# Designing an antibody Fv against a Halomonas Sel1 repeat protein

The target is a Sel1 repeat family protein from Halomonas sp. PGE1, and the sequence used may be a single domain of it. The site spans several helices and their connecting loops, mixing hydrophobic, polar and charged side chains. Every structure and outcome here is computed, and none is measured.

Target sequence: MVEKDYEEAVKWYRASADQGLDEGQNALASMYFYGQGVSKDYQKARDLYLLAAEQGNFESQKMLGDIFYQGIGVAQNYEESVKWYRLSAEQGYDLAQVMLSILYGQGRGVKRNFVIAHMLANLAAAQGNENGRRLRDTSERELTFEQIAEAQMLSSEWQPGMTIPTETSTWP

Starting Fv: VH: EVQLVESGGGLVQPGGSLRLSCAASGFDLFEYSMHWVRQAPGKGLEWVGWIFTVQDFTDYADSVKGRFTISADTSKNTAYLQMNSLRAEDTAVYYCARFGDGVFYWGQGTLVTVSS VL: DIQMTQSPSSLSASVGDRVTITCRASQDIYNALAWYQQKPGKAPKLLIYSADKLESGVPSRFSGSGSGTDFTLTISSLQPEDFATYYCQQVFSSGTTFGQGTKVEIK

Predicted structure:
């Protein structure tokens, strides 16, 4: 998209965001985040993502997760990152499930748990996410057959809208 | 131990192309953002761009946007910088760096010289 | 882009002197600031991260301070091996930026 087209897109997204629509808030936030049609402004981007995320916008929740994971325009904070990725992942967003799987495998912002990491990776893999498949395979190197069976049971029973567990029975 | 080894630098004519490699060891590249930073002779440090492979994010400095492409091959644990339409002002030492936990971990750099 | 303005661009000092280098960001970057030492022909070496945290293996004569827009690197007692160029770096944005550098020369 050329700069002129971005400037016109910003006008549309601003009007939508001004009406309180989460899709408009998310789209305008992304324009500030990438500096498309407006000057890059991480604070404005984060404020708009927060408005959309509080309405349940899973893309904005994932973006807030990324922001705190990388420390983009804020101090890096893995606990805050986990919070936002979890909300997005519980809606079924595969990109958030991948990131939450990584955080459980690293033990950053949460206690390390490869059963949960495998569960999340498998949920993303089931949606065709290649990084989900890779993370599932990686997490299996850290698990017993009993632990893999628990992870598979958890992912098979899970549907969007359900919580993602914070503890599992076979993981110490 | 964490290591980043850049390679592929050399002499190239204006308008030419070159691909740099950044081989990572001691960590899984796809879990971190990987950056390219360059330093022209006698000059300061200039960010070139980055990739966060797991989320498929890339971004570039305005000075290289449209000419340079960053990619990664996670099976080889290697990041790449494809440089096209090279100009004299692209002459620099190119560093790759891993960003995580609020810090950059740097490679040793590879020299690219763009000259007639 | 977040502009980082470093001062001074160069200085001369004697062994044992206290050296102070400043860095100003064009916007609030909280504590997302790193300091590097670079010697000719070498990659930058991390000294300070998160504005005031000393990297492992770095001598305690190096310290960092500041937050928001104004940051300072201090070398409490300059040693012969501290002859180098120093850079600040903001890691607040995905497109990180650097100060223009401060060359420290020994008298």
């Amino acid at each position: 998209m050329v700069e002129k087209d971005y400037e016109e897109a910003v006008k549309w997204y601003r009007a939508s965001a001004d009406q309180g629509l989460d899709e408009g808030q998310n789209a305008l936030a992304s324009m500030y985040f990438y500096g498309q049609g407006v000057s890059k402004d991480y604070q404005k981007a984060r404020d708009l993502y927060l408005l959309a995320a509080e309405q349940g916008n899973f893309e904005s929740q994932k973006m807030l997760g990324d922001i705190f994971y990388q420390g983009i325009g804020v101090a890096q904070n893995y606990e805050e990152s986990v919070k936002w990725y979890r909300l997005s992942a519980e809606q079924g967003y595969d990109l958030a499930q991948v990131m939450l799987s990584i955080l459980y495998g690293q033990g950053r912002g949460v206690k390390r748990n490869f059963v949960i990491a495998h569960m999340l990776a498998n949920l993303a893999a089931a949606q065709g996410n290649e990084n989900g498949r890779r993370l599932r395979d990686t997490s299996e190197r850290e698990l017993t057959f009993e632990q893999i069976a628990e992870a598979q049971m958890l992912s098979s029973e899970w549907q969007p809208g359900m919580t993602i567990p914070t503890e599992t029975s076979t993981w110490p | 131990e964490v290591q980043l080894v850049e390679s592929g630098g050399g002499l190239v004519q204006p308008g030419g192309s070159l691909r740099l490699s950044c081989a990572a060891s001691g960590f899984d590249l796809f879990e971190y953002s990987m950056h390219w930073v360059r330093q022209a002779p006698g000059k300061g440090l200039e960010w070139v761009g980055w990739i966060f492979t797991v989320q498929d994010f890339t971004d570039y400095a305005d000075s290289v946007k449209g000419r340079f492409t960053i990619s990664a091959d996670t099976s080889k644990n290697t990041a790449y910088l494809q440089m096209n339409s090279l100009r004299a002002e692209d002459t620099a030492v190119y560093y790759c760096a891993r960003f995580g936990d609020g810090v950059f971990y740097w490679g040793q750099g590879t020299l690219v010289t763009v000259s007639s | 882009d977040i502009q980082m303005t470093q001062s001074p661009s160069s200085l001369s000092a004697s062994v044992g002197d206290r050296v102070t280098i400043t860095c100003r960001a064009s916007q609030d970057i909280y504590n997302a600031l790193a300091w590097y030492q670079q010697k000719p022909g070498k990659a930058p070496k991390l000294l300070i991260y998160s504005a005031d945290k000393l990297e492992s293996g770095v001598p305690s004569r190096f310290s960092g301070s500041g937050s928001g827009t104004d940051f300072t690197l201090t070398i409490s007692s300059l040693q012969p091996e501290d002859f180098a160029t120093y850079y600040c770096q903001q890691v607040f944005s995905s497109g990180t930026t650097f100060g223009q550098g401060t060359k420290v020369e020994i008298k």

Residues are numbered sequentially along each chain, without an antibody numbering scheme. Each step edits the best design so far, called the parent, and is compared with it.

## CDR-L3 and CDR-H2

Step 1 makes light-chain S94W, and predicted binding is about the same. The serine hydrogen-bonds to target Y42, whereas the tryptophan rests against target I72. Hydrophobic contact may roughly make up for the lost bond. The parent stays.

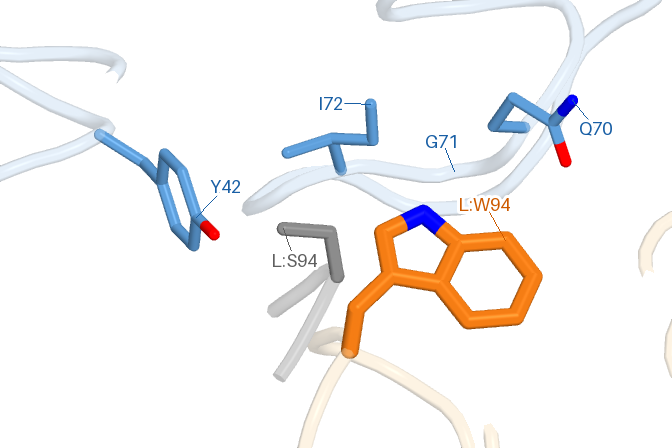
Light-chain S94W near target Y42 and I72, with the old side chain in gray, the new one in orange and target residues in blue. The close-ups each come from a single predicted structure, whose polar contacts are dashed; the text counts only contacts that most of the models share.

In step 2, heavy-chain F57V scores about level with the parent and is not kept. The phenylalanine lies against target M63 and D66, while the shorter valine makes no lasting contact. The ring's packing therefore seems to contribute little.

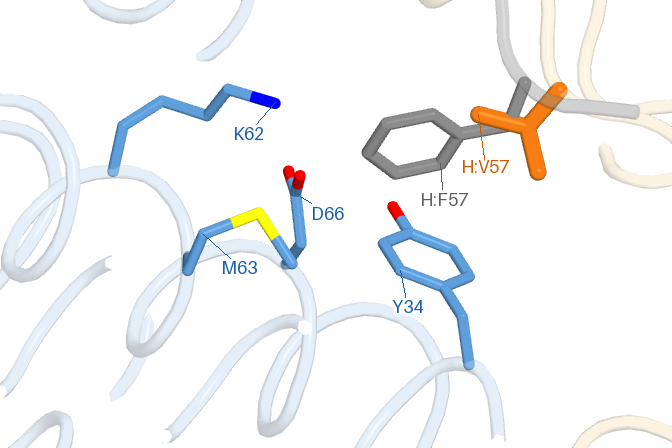
Heavy-chain F57V beside target M63 and D66.

Step 3 combines light-chain F92W and S94R, and predicted binding is weaker. Like the phenylalanine, light-chain W92 forms a backbone-to-backbone hydrogen bond with target G73 and contacts G73 and V74. Light-chain R94 gives up the bond to target Y42 and lies against target F33 and I72. A charge may suit those nonpolar neighbours poorly, but neither edit is tested alone. Both are dropped.

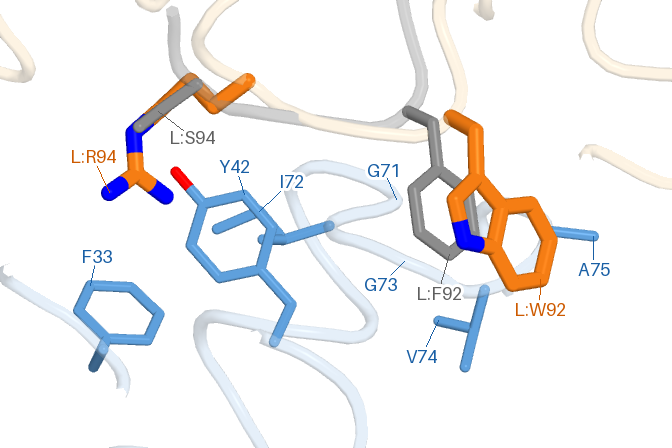
Light-chain F92W and S94R with target F33, Y42, I72, G73 and V74.

With heavy-chain F52I and D59S in step 4, the modelled interface deteriorates. The phenylalanine covers target Y69, Q70 and M99, of which isoleucine reaches only Q70. Serine cannot keep the aspartate's salt bridge to target K40, and heavy-chain S33 also loses its hydrogen bond to target Q70. Any of these losses could contribute, and the parent stands.

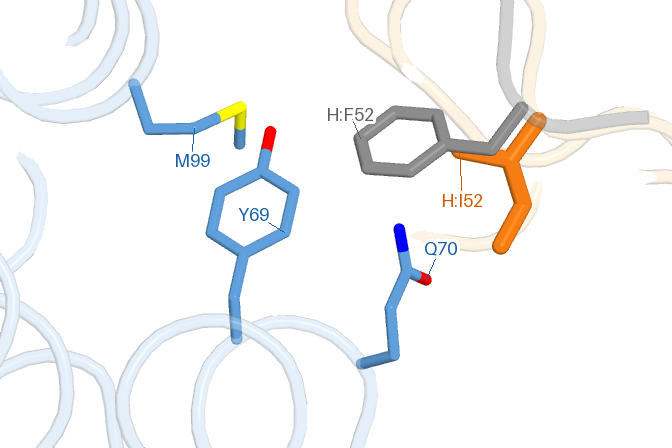
Heavy-chain F52I near target Y69, Q70 and M99.

## CDR-H1 and CDR-H3

Step 5, heavy-chain F30W, is predicted to strengthen binding. The phenylalanine contacts target R134 and L135, and the tryptophan keeps both while extending to I102 and N131. Its larger ring system probably covers this partly hydrophobic patch more fully. This design becomes the parent.

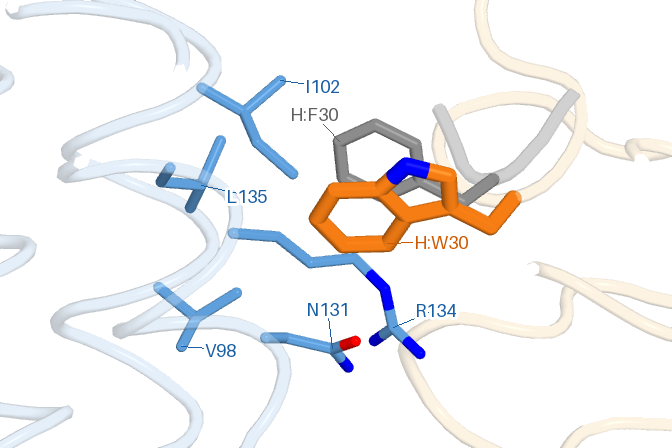
Heavy-chain F30W among target I102, N131, R134 and L135.

Step 6 tries heavy-chain W30Q, and predicted binding is much weaker. In place of the tryptophan's broad packing, glutamine only grazes target N131. Heavy-chain Q55 also loses a hydrogen bond to the backbone of target L95. Taken with step 5, this suggests that the patch rewards a large aromatic surface, and tryptophan stays.

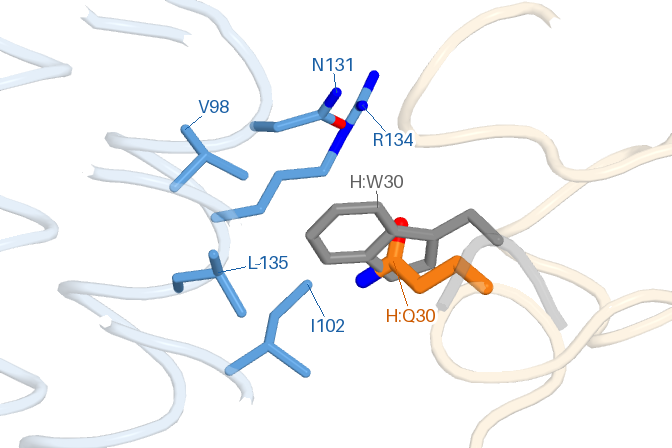
Heavy-chain W30Q with target I102, N131, R134 and L135.

The step 7 design, carrying heavy-chain D101F, is expected to be a much weaker binder. The aspartate makes a salt bridge to target R108 and, through its backbone, a hydrogen bond to target Y78. Phenylalanine lies against both residues but keeps neither bond. Heavy-chain E31 also loses contact with target I102, and heavy-chain Q55 its bond to target L95. Packing appears to be a poor substitute for the charge pair, and the edit is dropped.

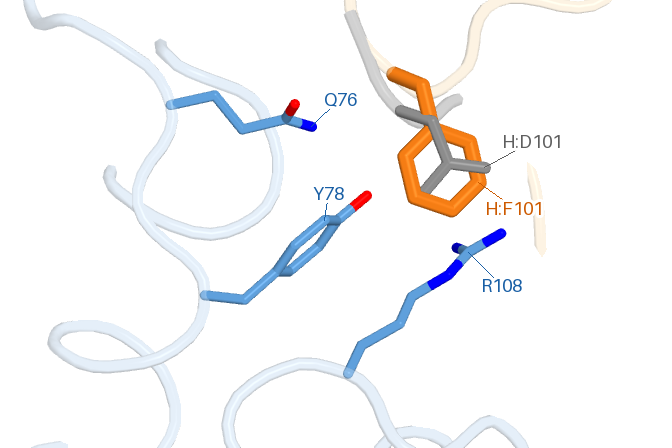
Heavy-chain D101F beside target Y78 and R108.

In step 8, heavy-chain G102H scores above the parent and is carried forward. Glycine offers only a backbone hydrogen bond to target Q76. Histidine retains it and adds a side chain that rests on the same residue, a likely source of the gain. Two hydrogen bonds seen in the starting design also return: light-chain F92 to target G73, and light-chain S94 to target Y42.

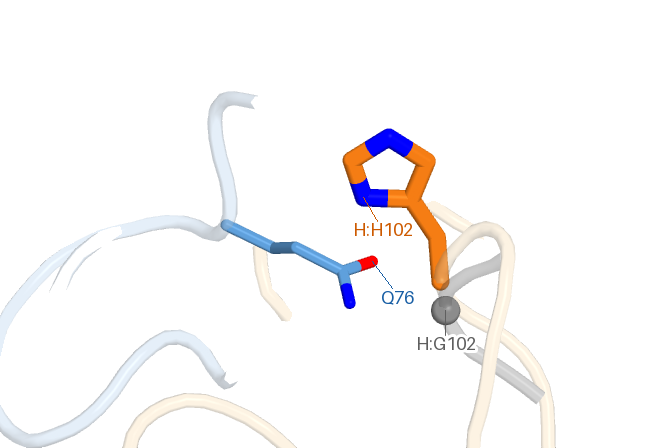
Heavy-chain G102H next to target Q76.

Step 9 introduces heavy-chain G100V, and the modelled interface improves. The glycine only brushes target Q76 and Y78, and valine adds just a light touch on R108, so direct contacts explain little. Nearby, heavy-chain Y32 trades packing against target R108 for packing and a hydrogen bond with target Q106. Valine may help by restricting the loop or repositioning its neighbours. It joins the parent.

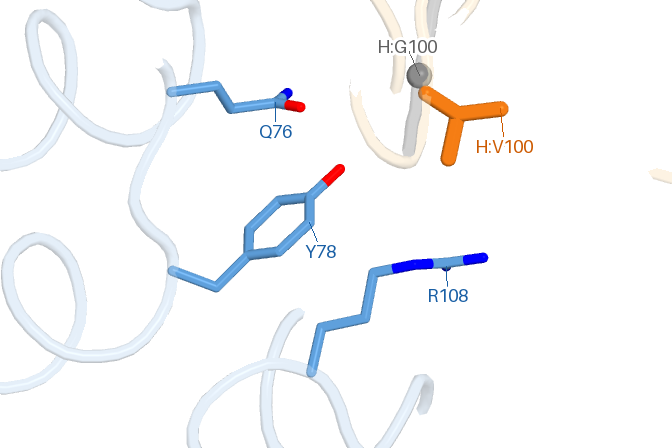
Heavy-chain G100V near target Q76, Y78 and R108.

## Polar side chains of the heavy-chain loops

Heavy-chain D59F, in step 10, is predicted to weaken binding and is not kept. The salt bridge to target K40 disappears, and the ring only skims target F33, K40 and Y42. Heavy-chain R98 no longer sits close to the like charge of target R108, but any relief is evidently insufficient. As step 4 also removes this aspartate, both results are consistent with a useful charge pair.

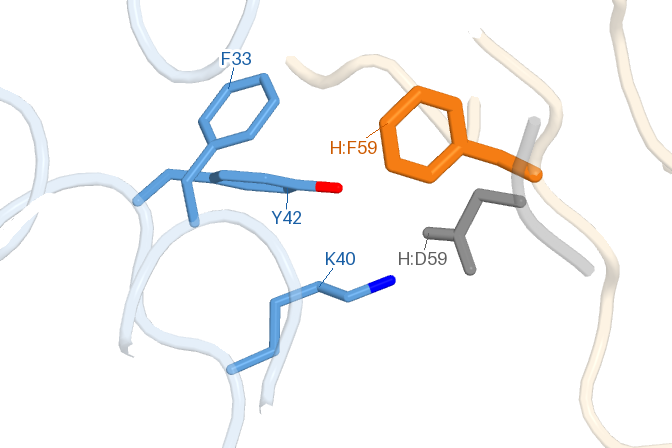
Heavy-chain D59F with target F33, K40 and Y42.

Step 11 makes heavy-chain E31D, which scores far below the parent. Aspartate preserves the glutamate's charge, its backbone hydrogen bond to target Y69 and its contact with target I102, but loses the hydrogen bond to target Q106. Heavy-chain T74 also loses contact with target R134. Being one carbon shorter probably leaves the acid out of reach of Q106, so glutamate stays.

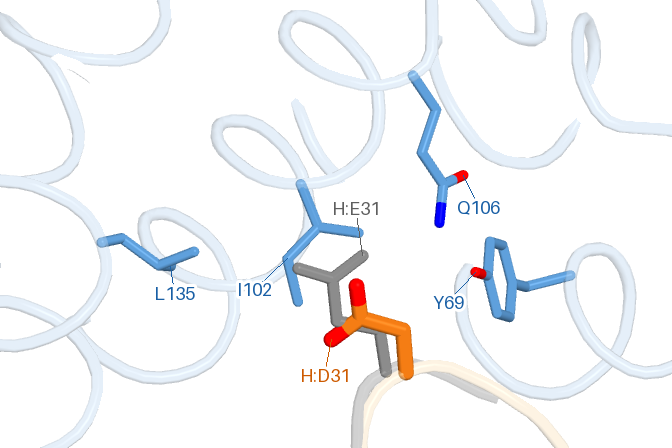
Heavy-chain E31D near target Y69, I102 and Q106.

Step 12 pairs heavy-chain Y32F with D101P, and predicted binding is much weaker. Without the tyrosine hydroxyl, heavy-chain F32 still touches target Q106 but no longer hydrogen-bonds to Q106 or R108. Proline, lacking both a charge and a backbone NH, replaces the bonds to target R108 and Y78 with simple contact on Y78. Heavy-chain W30 and E31 both leave target I102, and E31 loses its bond to target Y69. The cost cannot be divided between the edits, and neither is kept.

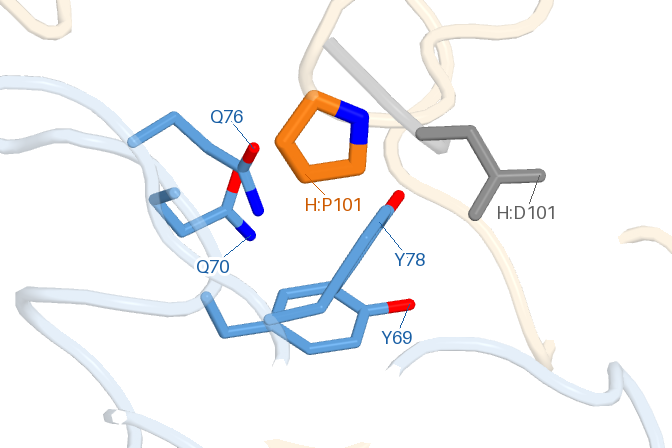
Heavy-chain D101P near target Q76 and Y78, with the old binder laid onto the new pose.

With heavy-chain D101L in step 13, the modelled interface deteriorates sharply and the parent stays. Leucine touches target R108 but makes neither of the aspartate's bonds. Heavy-chain W30 loses contact with target I102, and heavy-chain E31 and Y32 lose their bonds to target Q106 and R108, respectively. A new hydrogen bond from heavy-chain Q55 to target D66 does not compensate. Every replacement of this aspartate also disturbs CDR-H1, suggesting that it helps seat both loops.

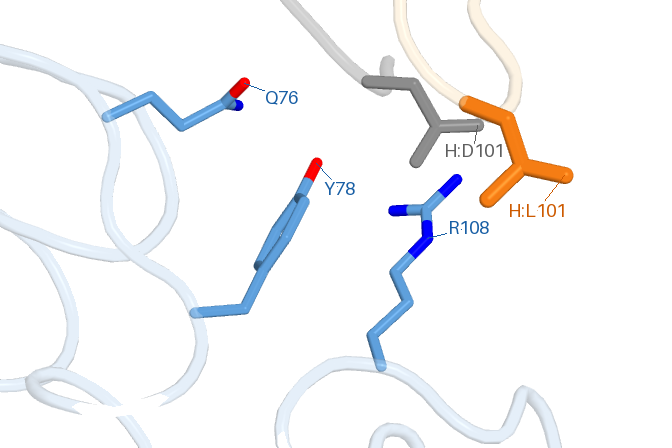
Heavy-chain D101L beside target Y78 and R108.

Step 14, heavy-chain S33R, is predicted to weaken binding greatly and is dropped. Serine hydrogen-bonds to target Q70, while arginine presses against that residue and bonds to its backbone. Heavy-chain H102 gains a hydrogen bond to target Q76, and heavy-chain R98 moves away from target R108. However, heavy-chain W50 loses contact with target Q70, and heavy-chain Y32 its bond to R108. The long side chain probably crowds the space around Q70.

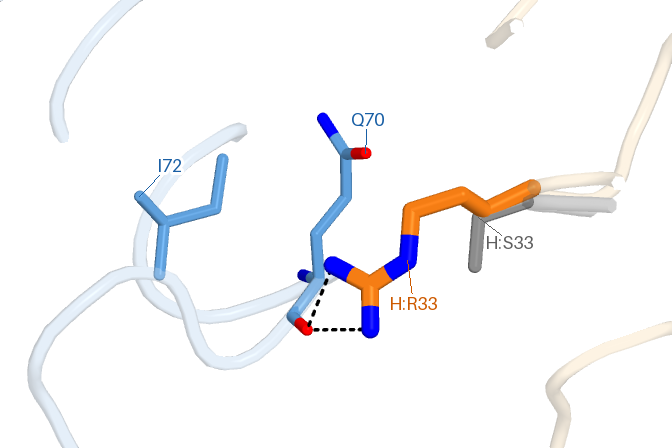
Heavy-chain S33R with target Q70 and I72.

Step 15 combines heavy-chain D28L and S33G, and the design is expected to be a stronger binder. The aspartate has no lasting target contact, and leucine just reaches target T138. Glycine gives up the serine's hydrogen bond and only grazes target Q70, while heavy-chain F99 now packs against Q70. Removing the side chain may make room for that ring, though neither edit can be credited alone. Both are kept.

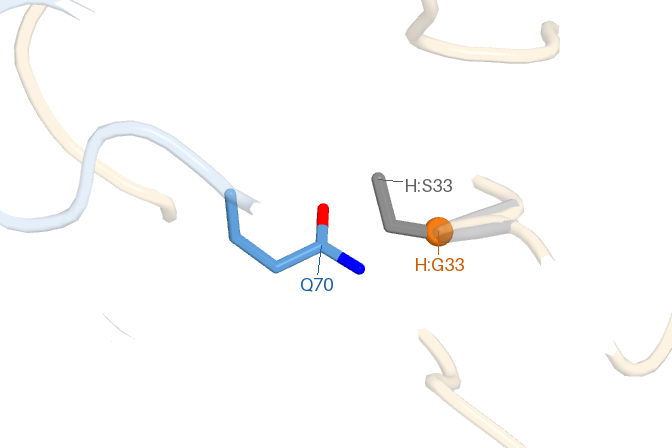
Heavy-chain S33G next to target Q70.

## The resulting interface

The best design overall carries heavy-chain D28L, F30W, S33G, G100V and G102H, with the light chain unchanged. Its predicted binding is much stronger than the starting design's, and its interface is modelled with confidence.

Final Fv: VH: EVQLVESGGGLVQPGGSLRLSCAASGFLLWEYGMHWVRQAPGKGLEWVGWIFTVQDFTDYADSVKGRFTISADTSKNTAYLQMNSLRAEDTAVYYCARFVDHVFYWGQGTLVTVSS VL: DIQMTQSPSSLSASVGDRVTITCRASQDIYNALAWYQQKPGKAPKLLIYSADKLESGVPSRFSGSGSGTDFTLTISSLQPEDFATYYCQQVFSSGTTFGQGTKVEIK

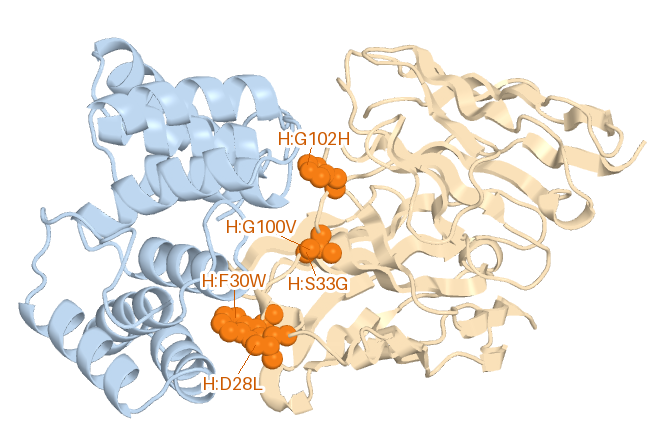
The whole final complex, with the target in pale blue, the binder in pale orange and side chains that differ from the start as orange spheres.

The predictions favor a large aromatic at heavy-chain 30, against target I102, N131, R134 and L135. They favor precisely placed acids: heavy-chain D101 for target R108, heavy-chain D59 for target K40, and the longer glutamate at heavy-chain 31 to reach target Q106. Histidine at heavy-chain 102, against target Q76, and valine at heavy-chain 100 each do better than glycine.

On evidence from paired edits, they also favor keeping heavy-chain Y32 and F52, and a very small residue at heavy-chain 33 that leaves target Q70 open to aromatic packing. Heavy-chain 57 and light-chain 94 each tolerate the one substitution tested alone. The changes to avoid are swapping a salt bridge for a hydrophobic side chain, shortening heavy-chain E31, replacing heavy-chain W30 with a smaller polar residue, and crowding target Q70 with arginine.